Side-chain changes in a nanobody against a carboxymuconolactone decarboxylase-like protein

The starting design is a 122-residue nanobody set against a mostly helical face of its target, a carboxymuconolactone decarboxylase-like domain-containing protein. All structures here, and all gains, losses and ties, are computed rather than measured.

Target: MYKQIDIDNLQHISPKIYELSKSVLFDDIWQREGLDIKTRCFSTMSVLIAQGRYSQLEWHIKNALKEGIQKEQIQELLIHLVFYVGLPNVISALENISEEI

Starting nanobody: QVQLVESGGGVVQPGRSLRLSCAASGFGLFYKVMGWYRQAPGKQRELVASISGFFGSTNYADSVKGRFTISRDNSKNTMYLQMNSLKPEDTAVYYCATRTKSSKTSRWIYHWGQGTQVTVSS

Numbering runs sequentially along each chain, without an antibody scheme. In CDR1, Tyr31 lies against target Trp30, Ile37, Cys41, Asn63 and Glu67. In CDR2, Phe54 and Phe55 cover an aromatic patch around target Phe26 and Trp59. CDR3 follows a polar stretch of the target from Asp28 to Gly34. Each mutant is made from, and compared with, the parent sequence, meaning the best design so far.

1. Ser103→Tyr and Trp108→Gln. In CDR3, Ser103 hydrogen-bonds to target Glu33 and Gly34, and Trp108 rests on target Gln31. This mutant is predicted to be a far weaker binder than the parent sequence. It has no reliable placement on the target, so new contacts are unknown; crowding by tyrosine or loss of tryptophan packing could be responsible.

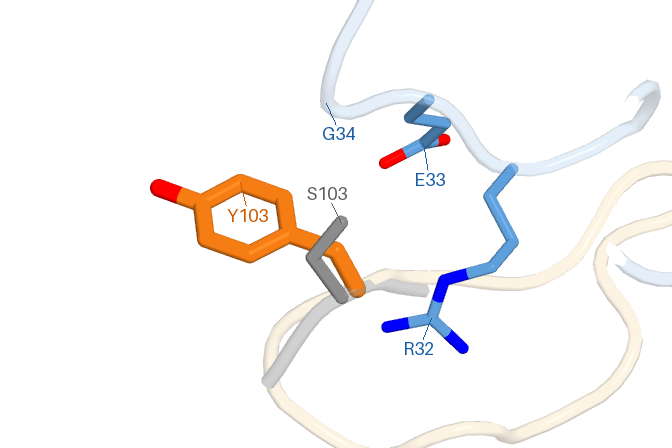
Ser103→Tyr beside target Arg32, Glu33 and Gly34, with the old side chain gray, the new one orange and target residues blue. Throughout, dashed lines are the polar contacts of just the one model drawn; the description keeps to bonds found in a majority of the models.

2. Tyr31→Val and Gly53→Glu. Tyr31 covers the patch around target Trp30 and Ile37, while the Gly53 backbone hydrogen-bonds to target Asp27. With this pair, predicted binding gets much worse, and no clear binding mode emerges. Valine may underfill the patch, and glutamate would put one acid beside another.

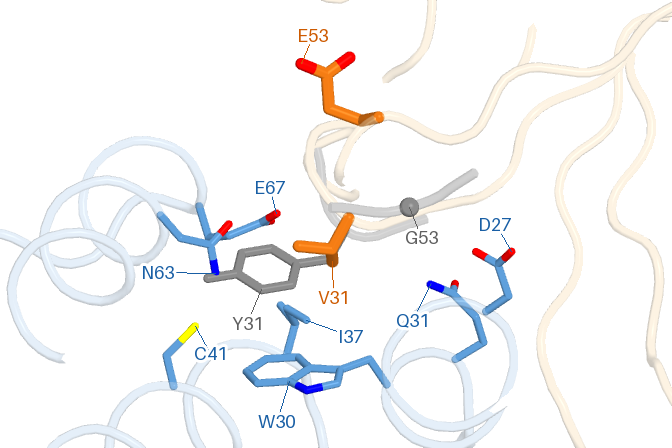
Tyr31→Val and Gly53→Glu with target Asp27, Trp30 and Ile37.

3. Phe30→Gln and Gly53→Ile. Phe30 leans on target Asn63 and Lys66, and Gly53 sits at target Asp27. These mutations are expected to make the nanobody a looser binder. Its position is uncertain, but a branched side chain may not fit where glycine brings the backbone so close.

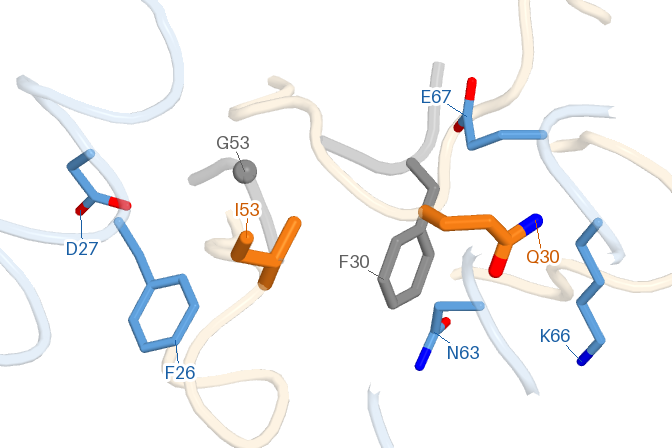
Phe30→Gln and Gly53→Ile with target Asp27, Asn63 and Lys66.

4. Ser52→Asn, Arg99→Thr and Lys101→Asn. Ser52 meets target Lys22, and Arg99 grazes target Asp27 and Gln31. Lys101 forms a salt bridge with target Asp28 and backbone hydrogen bonds with target Gln31 and Glu33. Where these mutations are made, computed affinity drops steeply. The complex is poorly defined, though losing the salt bridge is one plausible cost.

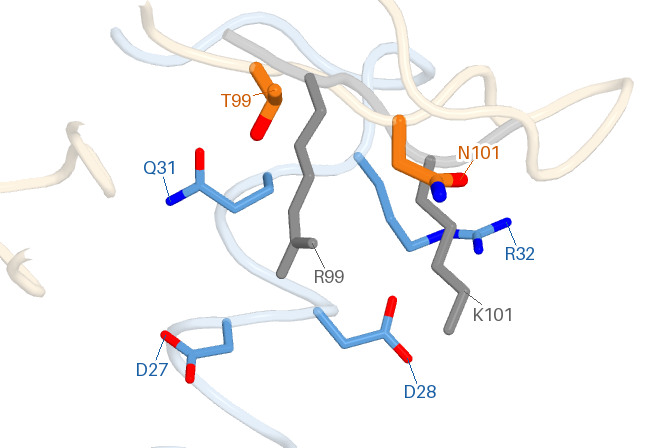
Lys101→Asn and Arg99→Thr with target Asp27, Asp28, Gln31 and Arg32.

5. Ser52→Trp, Arg99→Phe and Ile109→Leu. Ser52 lies against target Lys22, Arg99 skims target Asp27 and Gln31, and Ile109 just reaches target Glu33. The triple mutant is modelled as a much weaker binder than the parent sequence. Without a trustworthy structure, crowding by tryptophan at 52 is only a guess.

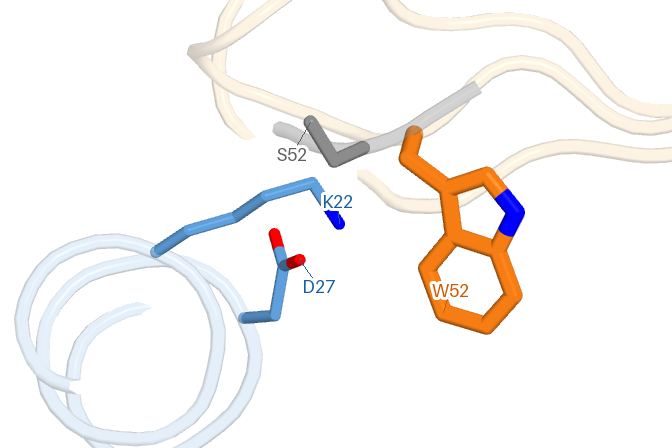
Ser52→Trp beside target Lys22 and Asp27.

6. Lys104→Arg and Ile109→His. Both original CDR3 residues only brush target Glu33. When it comes to this pair, predicted binding stays about where it was. His109 gains a hydrogen bond to that glutamate, while Arg104 makes no lasting contact. A bond at the rim may do little more than replace one to water. Neither mutation is kept.

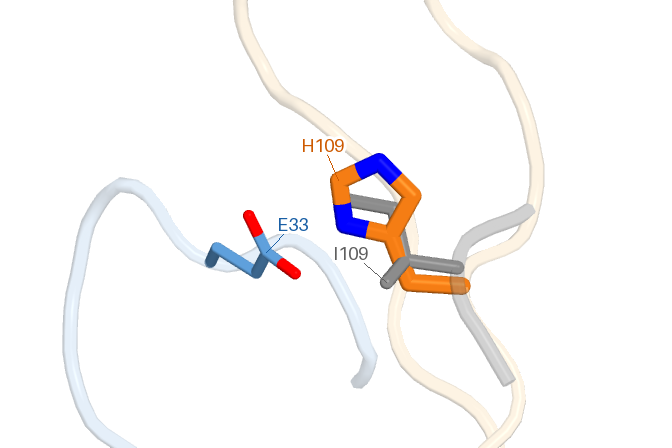
Ile109→His beside target Glu33.

7. Phe30→Tyr and Lys32→Tyr. In CDR1, Phe30 contacts target Asn63 and Lys66, and Lys32 hydrogen-bonds to target Gln31. The two tyrosines are predicted to loosen binding. The mutant cannot be placed with confidence; the added hydroxyl at 30 or the ring at 32 may be hard to accommodate.

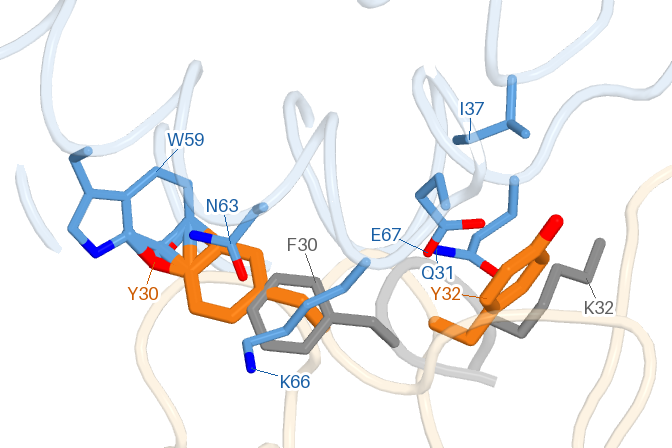
Phe30→Tyr and Lys32→Tyr with target Gln31, Ile37, Asn63 and Lys66.

8. Gly28→Ala, Tyr31→Thr and Trp108→Leu. Gly28 grazes target Glu67, Tyr31 spans the patch at target Trp30, and Trp108 lies on target Gln31. With these in place, modelled affinity slips, and the new contacts are unresolved. As in mutant 2, shrinking residue 31 may sacrifice packing, though neither mutant isolates that change.

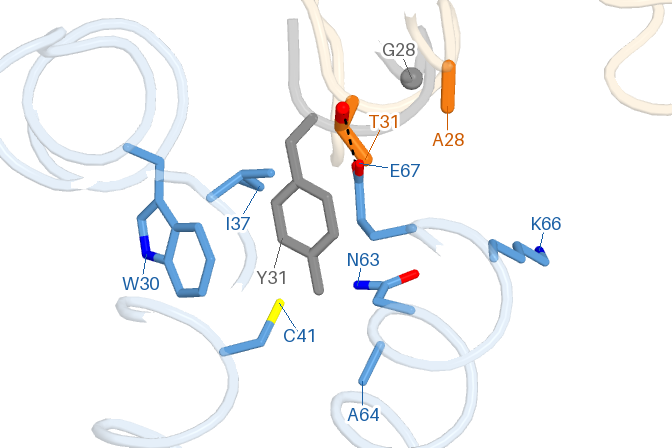
Tyr31→Thr and Gly28→Ala with target Trp30, Ile37, Cys41 and Glu67.

9. Val33→Arg, Phe55→Tyr and Thr100→His. Val33 touches target Asp27 and Gln31, Phe55 nestles among target Ile7, Tyr18, Phe26 and Trp59, and Thr100 meets target Glu33. This mutant is computed to be a weaker binder than the parent sequence. All three side chains grow, but there are no dependable contacts to explain the loss.

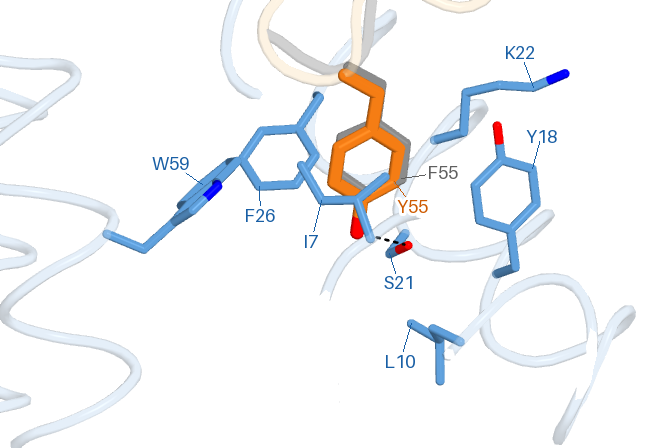
Phe55→Tyr among target Ile7, Tyr18, Phe26 and Trp59.

10. Tyr31→Asp, Ser52→Phe and Phe55→Leu. Tyr31 and Phe55 occupy the patches around target Trp30 and Phe26, respectively, and Ser52 adjoins target Lys22. Here predicted binding gets worse, with no settled orientation. Removing both rings probably costs packing, and aspartate near target Glu67 could add repulsion.

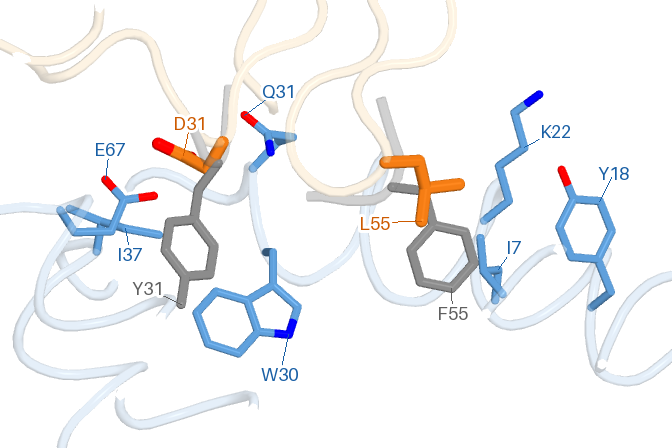
Tyr31→Asp and Phe55→Leu with target Ile7, Tyr18, Trp30 and Glu67.

11. Phe54→Tyr and Lys104→Asp. Phe54 sits against target Phe26, Trp59, His60 and Asn63, while Lys104 lightly contacts target Glu33. The pair is expected to give a looser binder. The geometry is uncertain, but the hydroxyl may lack room, or target Glu33 may repel the new acid.

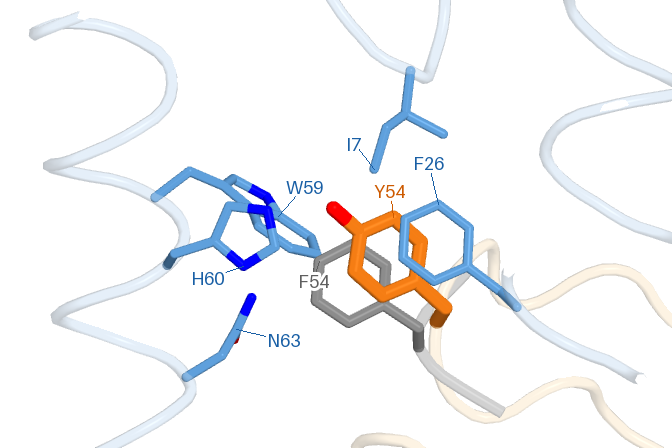
Phe54→Tyr with target Phe26, Trp59, His60 and Asn63.

12. Phe55→Trp and Ser57→Ile. Phe55 fills the site lined by target Ile7, Tyr18, Phe26 and Trp59; Ser57 hydrogen-bonds to target Tyr18 and touches target Lys22. Where both are replaced, predicted affinity is roughly preserved. Trp55 leaves target Tyr18, reaches target Ile5 and hydrogen-bonds to target Ser21. Ile57 lies against target Ile7, Tyr18 and Lys22 without serine's hydrogen bond, and binder Phe30 loses target Lys66. Gains and losses seem to cancel, and the starting design remains the parent sequence.

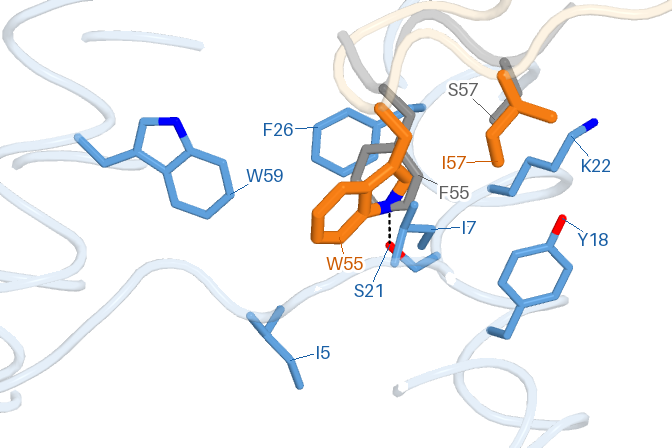
Phe55→Trp and Ser57→Ile with target Ile5, Ile7, Tyr18, Ser21 and Lys22.

13. Gly53→Lys and Trp108→Lys. Gly53 bonds through its backbone to target Asp27, and Trp108 covers target Gln31. The double-lysine mutant is a weaker predicted binder than the parent sequence, with no convincing bound arrangement. Any attraction to nearby target acids apparently fails to offset added bulk at 53 or the missing ring at 108.

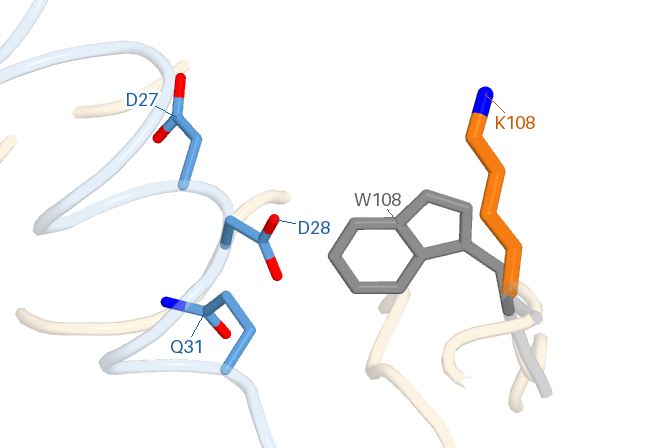
Trp108→Lys near target Asp27, Asp28 and Gln31.

14. Phe30→Tyr and Ser52→Ala. Phe30 rests on target Asn63 and Lys66, and Ser52 on target Lys22. With one hydroxyl added and another removed, computed binding gets worse, and the contacts are too uncertain to say why. Tyr30 also appears in mutant 7, which makes it a suspect, although it is never tested alone.

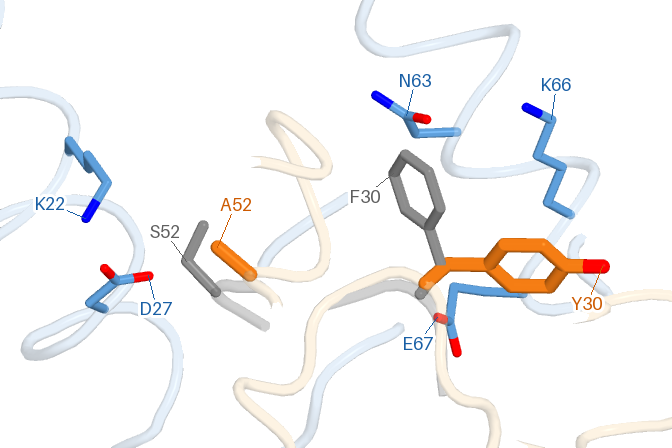
Phe30→Tyr and Ser52→Ala with target Lys22, Asp27, Asn63 and Lys66.

15. Lys32→Arg and Ser106→Asp. Lys32 hydrogen-bonds to target Gln31, and Ser106 in CDR3 hardly reaches target Arg32. These mutations are predicted to make the nanobody a tighter binder, and both enter the parent sequence. Asp106 forms a salt bridge with target Arg32, while the binder's own Arg32 lies against target Ile37. Binder Thr100 gains a hydrogen bond to target Glu33, and binder Val33 loses target Gln31. The new acid plausibly helps by also offsetting the positive charge of binder Lys101, now close to target Arg32.

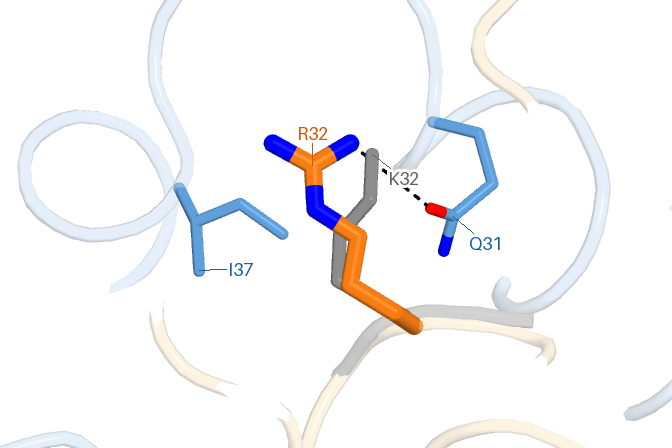
Lys32→Arg beside target Gln31 and Ile37.

16. Phe30→Val, Phe54→Val and Ser57→Asp. Phe30 touches target Asn63 and Lys66; Phe54 meets target Phe26, Trp59, His60 and Asn63; Ser57 hydrogen-bonds to target Tyr18. Where all three are replaced, predicted affinity climbs sharply, and the mutations are kept. Val30 retains its neighbors and adds packing and a backbone hydrogen bond with target Glu67. Val54 gives up only target His60. Asp57 keeps the hydrogen bond and forms a salt bridge with target Lys22, and binder Tyr31 now reaches target Phe26. Smaller side chains may let the loops seat closer while the charge pair secures CDR2, but their contributions cannot be separated.

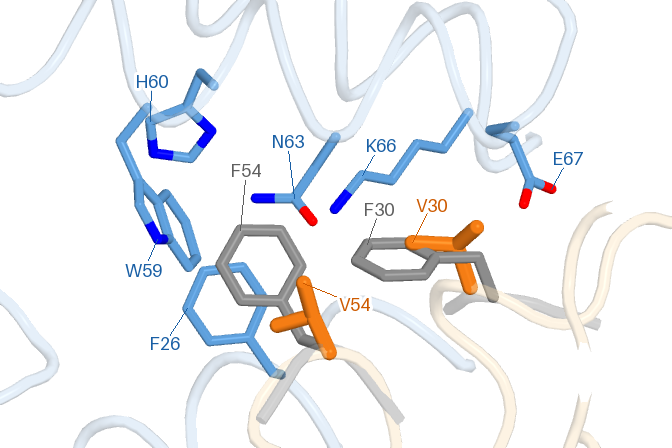
Phe54→Val and Phe30→Val with target Phe26, Trp59, Asn63 and Glu67.

The best design overall is mutant 16, carrying Phe30→Val, Lys32→Arg, Phe54→Val, Ser57→Asp and Ser106→Asp. It is predicted to bind far better than the start, with moderate confidence in the modelled interface. In this complex, binder Arg32 hydrogen-bonds to target Gln31.

Final nanobody: QVQLVESGGGVVQPGRSLRLSCAASGFGLVYRVMGWYRQAPGKQRELVASISGVFGDTNYADSVKGRFTISRDNSKNTMYLQMNSLKPEDTAVYYCATRTKSSKTDRWIYHWGQGTQVTVSS

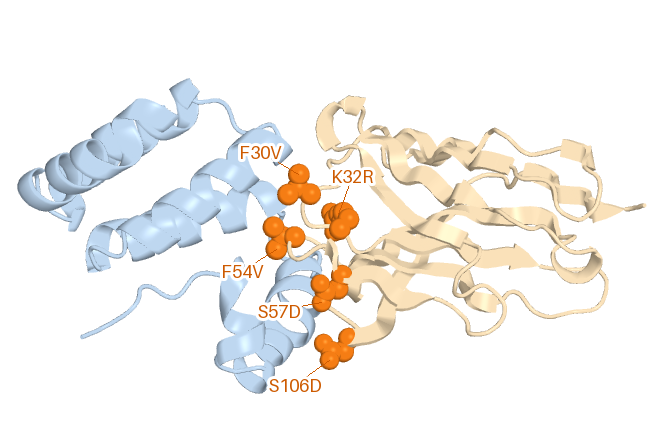
The final complex, with the target pale blue, the binder pale orange and side chains that differ from the start as orange spheres.

For this target, the predictions favor aromatic anchors at binder positions 31 and 55: tyrosine against target Trp30 and Ile37, and phenylalanine against target Phe26 and Trp59. Tryptophan at 55 is tolerated alongside Ile57. Next to those anchors, at 30 and 54, the best combination uses compact valines. It also places acids at 57 and 106, facing target Lys22 and Arg32, and arginine at binder position 32. Lys101 stays opposite target Asp28, Trp108 over target Gln31, and the small polar Thr100 and Ser103 along the target's Glu33–Gly34 loop.

The predictions argue against bulk at binder Ser52 or Gly53, smaller residues at 31 or 108, tyrosine at 30 or 54, and removing the charge at 101. Every mutant combines several mutations, so each of these preferences is an inference from combinations.